Side-chain swaps in a minibinder against mosquito aralkylamine N-acetyltransferase

The target was aralkylamine N-acetyltransferase from Culicidae: MARSINVEYSVAKSEDYDSVRDFVVKHYYADEPLNTSYVYGSEPAEDDVDFSLSFLFQSMAVKATDEGRLVGVSIGSPVYPEYLADLLKAAEVAKTRKWRDNLLLLAHLQRLANVLERFRVDRCYDIEILAVHPDYRGHSIGRRLFEEQFRQGRSLGYPLASADCSSYYSARIAERVGMECVAKLAYADYRDESGVQLFRPKEPHLEVQTFAKVL

The starting binder was: MAELDRSKPFSPEEQEALYRYVMELLEAGEYSIDEIVDYVRAAWFLSLIDSETARRILAAIREF

Predicted structure:
């Protein structure tokens, strides 16, 4: 018998920064297949966390709360025409190997999916982070966070949403909310310039899949 | 807005100068808040300023 919960969804505000940050570190980076399987260590790259959190200041973070308790978070970010070039520039000057390798993976995924050209749009609302408190899984919070982000992306004027789903489970949720898969990358096929497989997630996480949805 | 120099990270003095420059941009009103946030994030993305400076500037923008 399912536990009765009352989850409210809202756009996170600047005063939510620290609580959202703590939640994302505990429940996204600790479980996310790319971060946790990176061959040279599972600690999040120093700038990765706070860079993603900076989009909270532009109303791109949605929170889910149960009686004031934070139980879910999603953070979006823009994809724009110069984004691939910007990722490559940032990788050239990145302070840590992990940050550089994360940026290069993201650039590779952007090249494969090419959503701006594929959909003939000039910007896309990328759902970069989505995390649900482990005690609240099985209550459709992940699905609702996707739906709230589609609403938020629409209200901010975006014609398209995307998500790079690094786990088998997030990919299934993306399908259920009406996103279509436009590119795939098997982790076994992704290697750095020296031939090293940088990301080695456990089954069932065998590939990252890029999804898109017209808003 | 002034071009960002990506050849090397900003010194502590240069990061403070960027903070003051952003305050001047806010006071002048020529650019939207979103444009200014994007500018600060670009400096951060290129490792010209550190996370502490970036968060400090963003907090000041919020209170403007």

All structures and binding effects described here were computed, not measured.

The first variant combined W44I and L46F, and the predicted effect on binding was strongly favorable. Binder Leu46 had touched only target Lys89, whereas Phe46 also covered Asp86, Ala90 and Val93. Binder Ile44 kept the tryptophan's contact with target Phe51 and exchanged Asp50 for Asp47. Broader nonpolar packing probably helped, though neither swap was tested alone. This variant became the parent, the design to which later swaps were made.

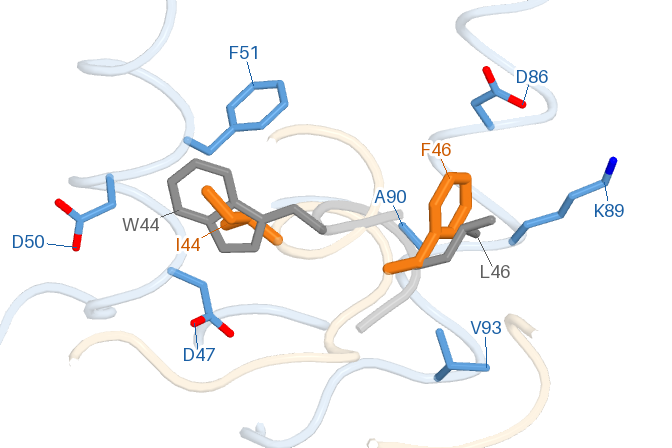
L46F and W44I near target Asp47, Phe51, Lys89 and Val93, with old side chains gray, new ones orange and target residues blue. In every panel, a dashed line is a polar contact in that particular model; some don't hold up in repeat predictions, and the text doesn't count them.

With D38L and R62A in place, the binder was expected to bind worse than the parent. Binder Leu38 could not replace the aspartate's hydrogen bond to target Gln58, and Ala62 gave up a salt bridge to target Asp18 and packing against Ser14 and Glu15. Either swap could have been responsible.

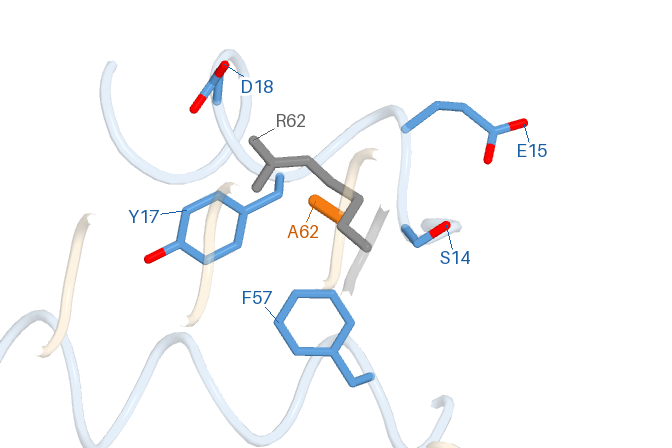
R62A near target Ser14, Glu15, Tyr17, Asp18 and Phe57.

Modelled binding by the V37L and I44F variant trailed far behind the parent's. Both larger side chains kept their contacts, binder Leu37 adding target Gln58 and binder Phe44 adding target Asp50. However, binder Asp34 and Ser51 lost hydrogen bonds to those same residues, suggesting that the bulk displaced useful polar contacts.

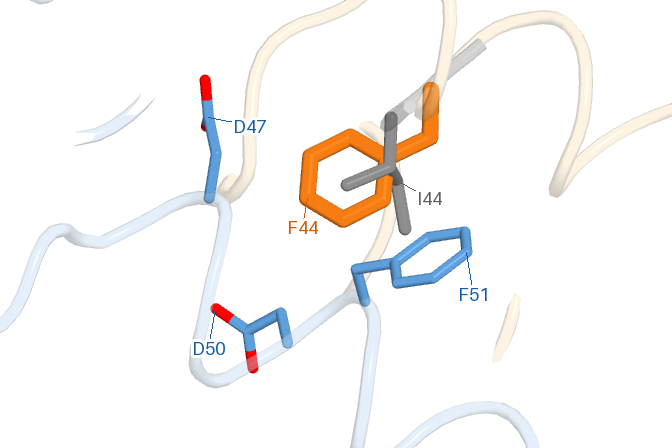
I44F near target Asp47, Asp50 and Phe51.

The binder bearing E63D was predicted to hold the target better than the parent did. Neither side chain at this third-helix position made steady target contact. Elsewhere, binder Ile44 gained packing against target Asp50 as binder Arg55 lost it, and binder Ser47 formed a hydrogen bond to target Asp47. The contacts offered no direct explanation. E63D was carried forward.

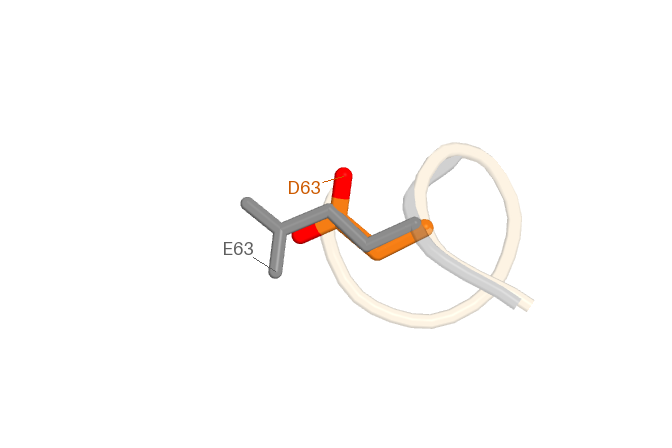
E63D, with no target residue close enough to be drawn.

The computed outcome of S47I with R62T was a large loss of binding, and no reliable bound structure emerged. In the parent, the binder's loop residue Ser47 had hydrogen-bonded to target Asp47 and lain against Ala94 and Lys95, while binder Arg62 paired with target Asp18. Isoleucine lacks the hydroxyl and threonine the charge that those bonds required.

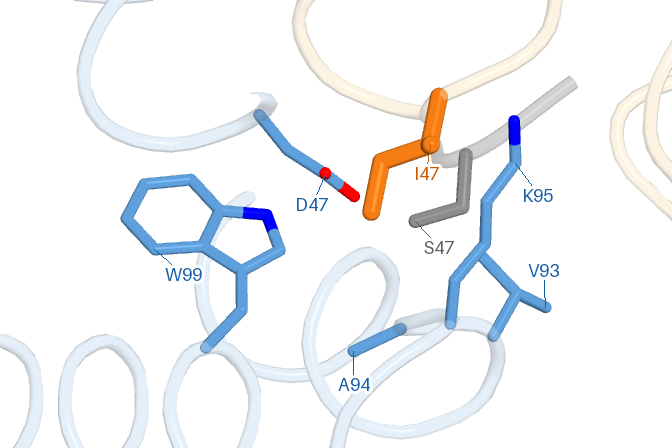
S47I near target Asp47, Ala94 and Lys95.

Compared with the parent, V37W produced much looser predicted binding. Binder Trp37 kept the valine's contact with target Phe57 and added Gln58, but third-helix residues Leu58, Ile61 and Arg62 lost target Tyr17, Phe57 and Glu15, respectively. The large indole may have wedged that helix away.

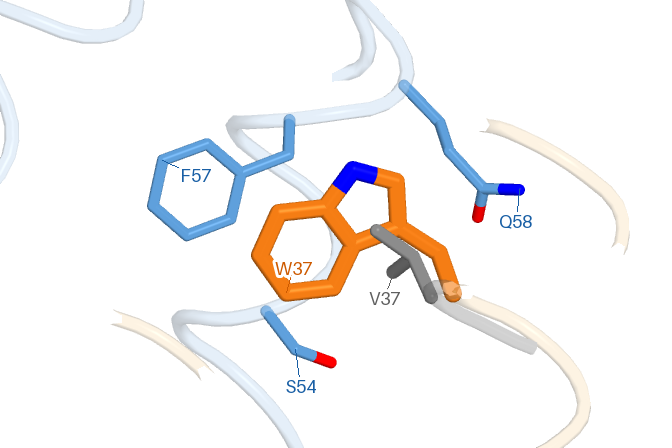
V37W near target Ser54, Phe57 and Gln58.

The modelled effect of R55A on binding was roughly neutral. Binder Arg55 had rested against the like-charged target Arg21, whereas Ala55 had no steady partner. Lost packing and relieved repulsion may have offset each other, as may the contacts gained and lost elsewhere. The parent kept Arg55.

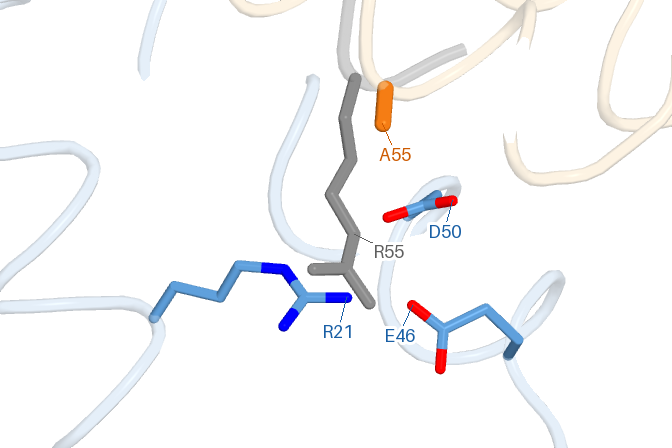
R55A near target Arg21, Glu46 and Asp50.

With R55E in place, the binder was expected to bind far worse, and its position on the target was uncertain. Glutamate might have paired with target Arg21, but the target's Asp18, Glu46 and Asp50 also lay nearby. Since alanine was tolerated, repulsion from these acids was a likelier cause than the missing arginine.

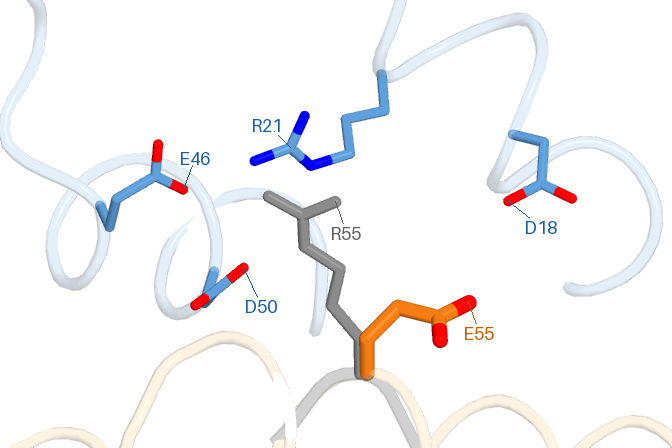
R55E laid onto the parent's pose, near target Asp18, Arg21, Glu46 and Asp50.

Predicted binding by the V37E and L58I variant fell far short of the parent's, with no dependable model of the complex. Binder Val37 and Leu58 had both lain against target Phe57, and Leu58 also against target Tyr17. A charge beside these rings, or a branched isoleucine fitting them differently, could have spoiled the packing.

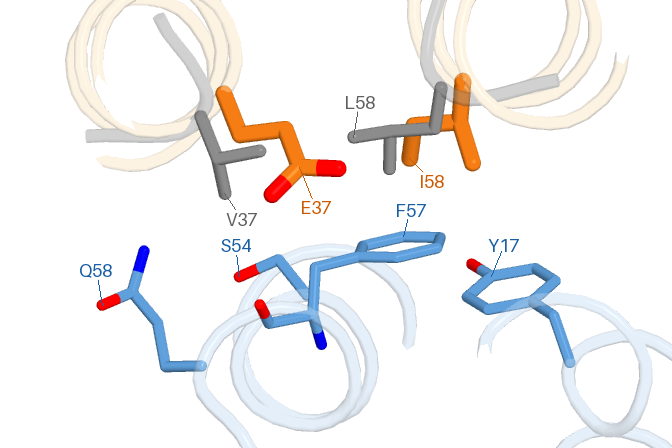
L58I and V37E near target Tyr17, Ser54, Phe57 and Gln58.

The binder bearing A2K and R6L was computed to stick better than the parent. Binder position 2 made no steady contact before or after. Binder Arg6 had only grazed target Val93, whereas Leu6 settled against target Lys89. Leucine plausibly suited the lysine's hydrocarbon stem better than another positive charge did, although the swaps were not separated. Both were carried forward.

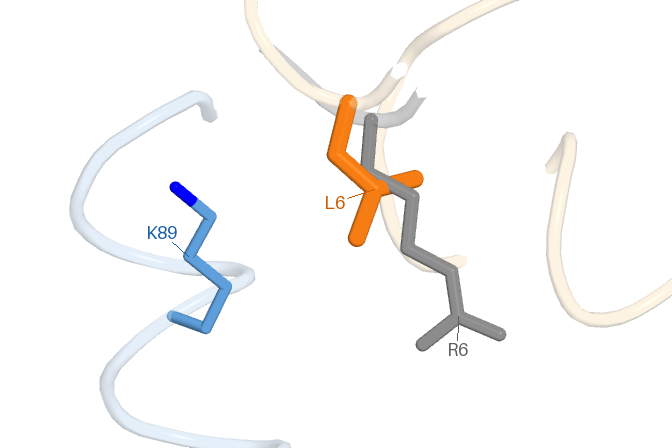
R6L near target Lys89.

The predicted outcome of I44H was a large loss of binding, and the binder could not be placed reliably. Binder Ile44, on the second helix, had packed against target Asp50 and Phe51. A flat, polar imidazole was probably a poor substitute for its compact hydrocarbon.

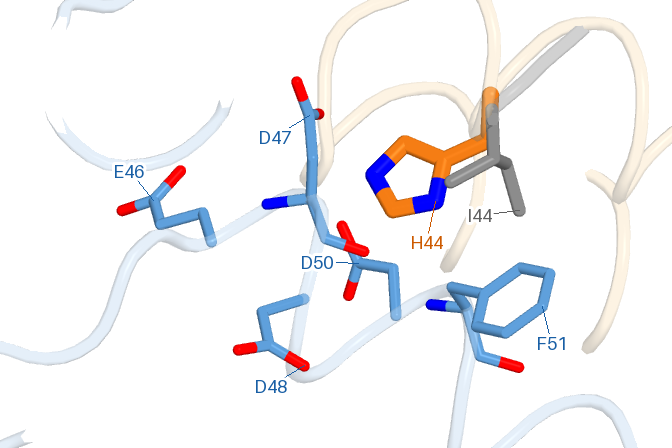
I44H laid onto the parent's pose, near target Asp47, Asp50 and Phe51.

F45Y with S51K produced much looser modelled binding than the parent's. Binder Phe45 had sat among target Phe51, Asp86, Leu87, Ala90, Trp99 and Leu103. Tyr45 gained a hydrogen bond to the target's Leu87 backbone but lost the Leu103 contact and its own backbone bond to Trp99. Binder Lys51 still touched target Glu46 but lacked the serine's hydrogen bond to Asp50. Either a hydroxyl in a mostly nonpolar pocket or that missing bond could have been costly.

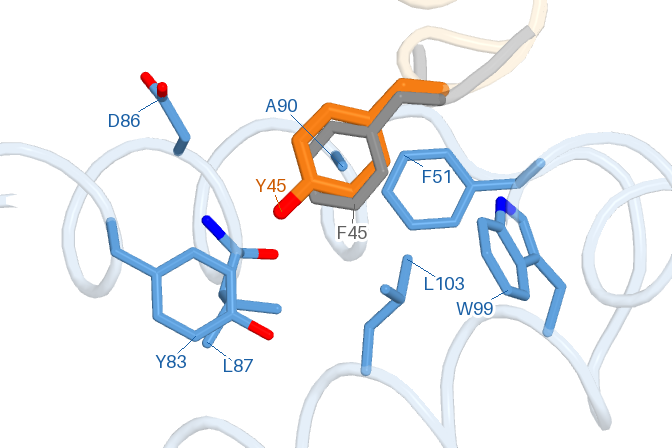
F45Y near target Phe51, Leu87, Ala90, Trp99 and Leu103.

The computed effect of V37Q with R41Y was strongly detrimental and left the binding mode unresolved. Binder Arg41 had stretched across target Phe51 and Phe55 while hydrogen-bonding to Ser54 and Gln58, a geometry that a rigid tyrosine was unlikely to reproduce. Binder Gln37 also put a polar group where valine had met target Phe57.

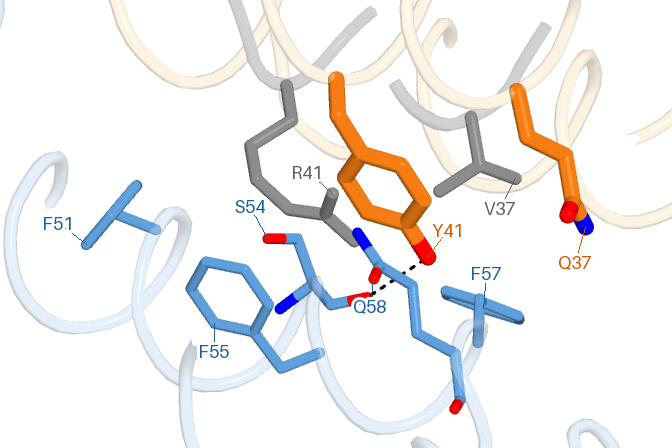
R41Y and V37Q near target Phe51, Ser54, Phe55, Phe57 and Gln58.

With I44P and S51T in place, the binder was expected to bind far worse, and no convincing complex formed. Proline may have distorted the binder's second helix where Ile44 had met target Asp50 and Phe51. Binder Thr51 kept a hydroxyl but added a methyl group where serine had bonded to target Asp50, with unknown effect.

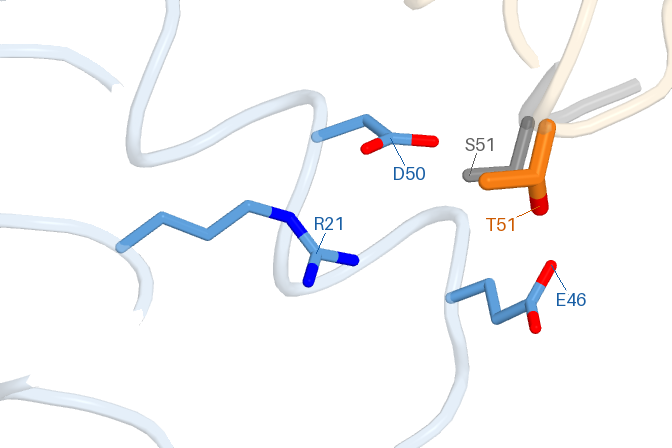
S51T laid onto the parent's pose, near target Arg21, Glu46 and Asp50.

Predicted binding by the R41L and D50Y variant trailed the parent's by a wide margin. Binder Leu41 preserved packing against target Phe51, Ser54 and Phe55 but lost the hydrogen bonds to Ser54 and Gln58. Binder position 50, in a loop, only brushed target Lys95 with either side chain.

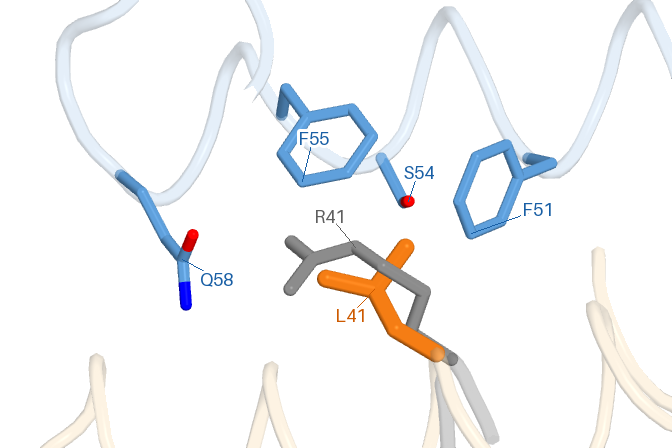
R41L near target Phe51, Ser54, Phe55 and Gln58.

The binder bearing R41L alone was also modelled to hold the target far less well. The same hydrogen bonds disappeared, and in both variants binder Leu6 lost target Lys89, binder Phe46 lost target Val93, and binder Phe45 lost its backbone bond to target Trp99. R41L thus sufficed for the decline, implying that packing alone was inadequate here.

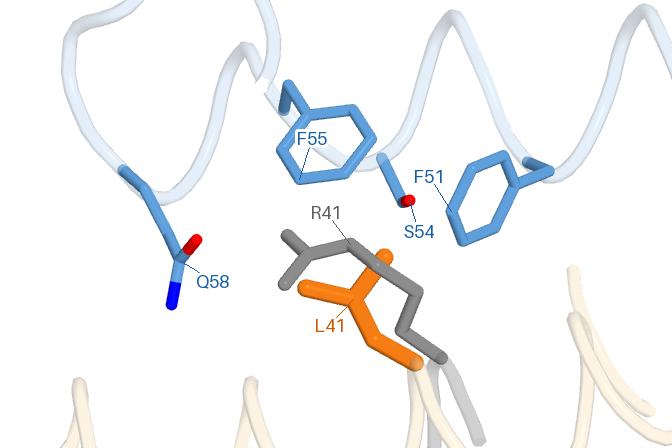
The single swap R41L near target Phe51, Ser54, Phe55 and Gln58.

The outcome of R41Q with F45L was no real change in predicted binding. Binder Gln41 kept the arginine's packing and still hydrogen-bonded to target Ser54 and Gln58, suggesting that these bonds mattered more than charge. Binder Leu45 touched only target Phe51 and Ala90, filling less of the pocket than phenylalanine had, while binder Leu58 gained contact with target Ser54. The parent was retained.

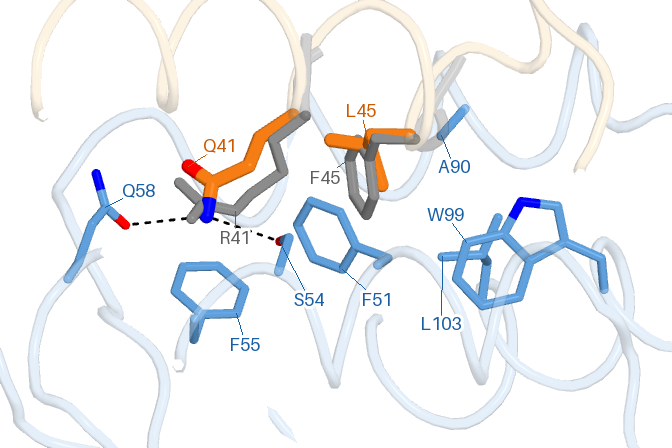
F45L and R41Q near target Phe51, Ser54, Gln58, Ala90 and Trp99.

Relative to the parent, I44K with F45D produced much looser computed binding and no trustworthy bound structure. Both swaps put charges where nonpolar binder residues had met target Phe51. Burying binder Asp45 near target Leu87, Trp99 and Leu103 was probably unfavorable, though the lysine may also have contributed.

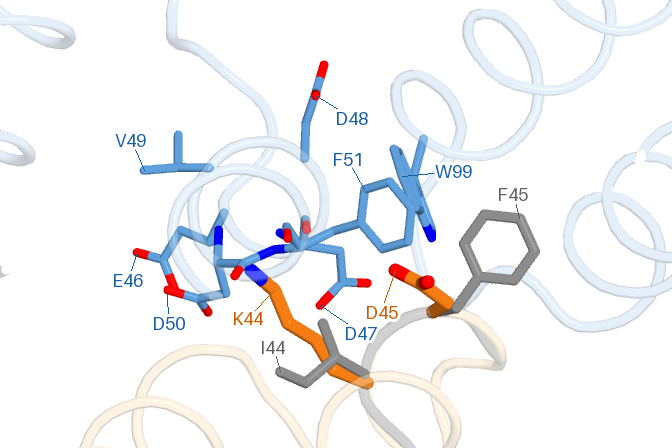
F45D and I44K laid onto the parent's pose, near target Asp47, Asp50, Phe51 and Trp99.

The best design carried A2K, R6L, W44I, L46F and E63D, and was predicted to bind far better than the start, with a confidently modelled interface. Its sequence was: MKELDLSKPFSPEEQEALYRYVMELLEAGEYSIDEIVDYVRAAIFFSLIDSETARRILAAIRDF

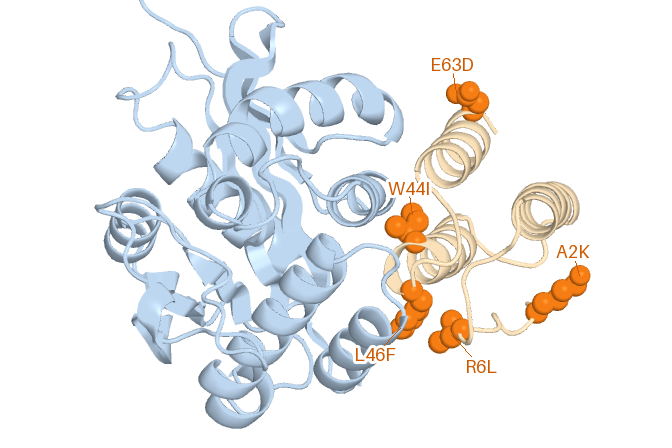
The final complex, with the target pale blue, the binder pale orange and side chains that differ from the start as orange spheres.

Overall, the predictions favored a nonpolar core on the binder's second helix: a small Val37 against target Phe57, a compact Ile44 against target Phe51, Phe45 in the pocket lined by target Leu87, Trp99 and Leu103, and Phe46 across target Ala90 and Val93. Binder position 41 appeared to need both packing and hydrogen bonds to target Ser54 and Gln58, supplied by arginine or, alongside F45L, by glutamine.

Around that core, the favored design paired binder Asp38, Ser47, Ser51 and Arg62 with target Gln58, Asp47, Asp50 and Asp18, respectively, and set binder Leu6 and Leu58 against target Lys89 and Phe57, although these positions were tested only in double swaps. Binder Asp63 was preferred for unclear reasons. The predictions argued against a bulky ring at binder position 37, leucine at 41, histidine at 44 and negative charge at 55, and, less conclusively, against aromatic rings or proline at 44 and charged or polar substitutes for the core's nonpolar residues.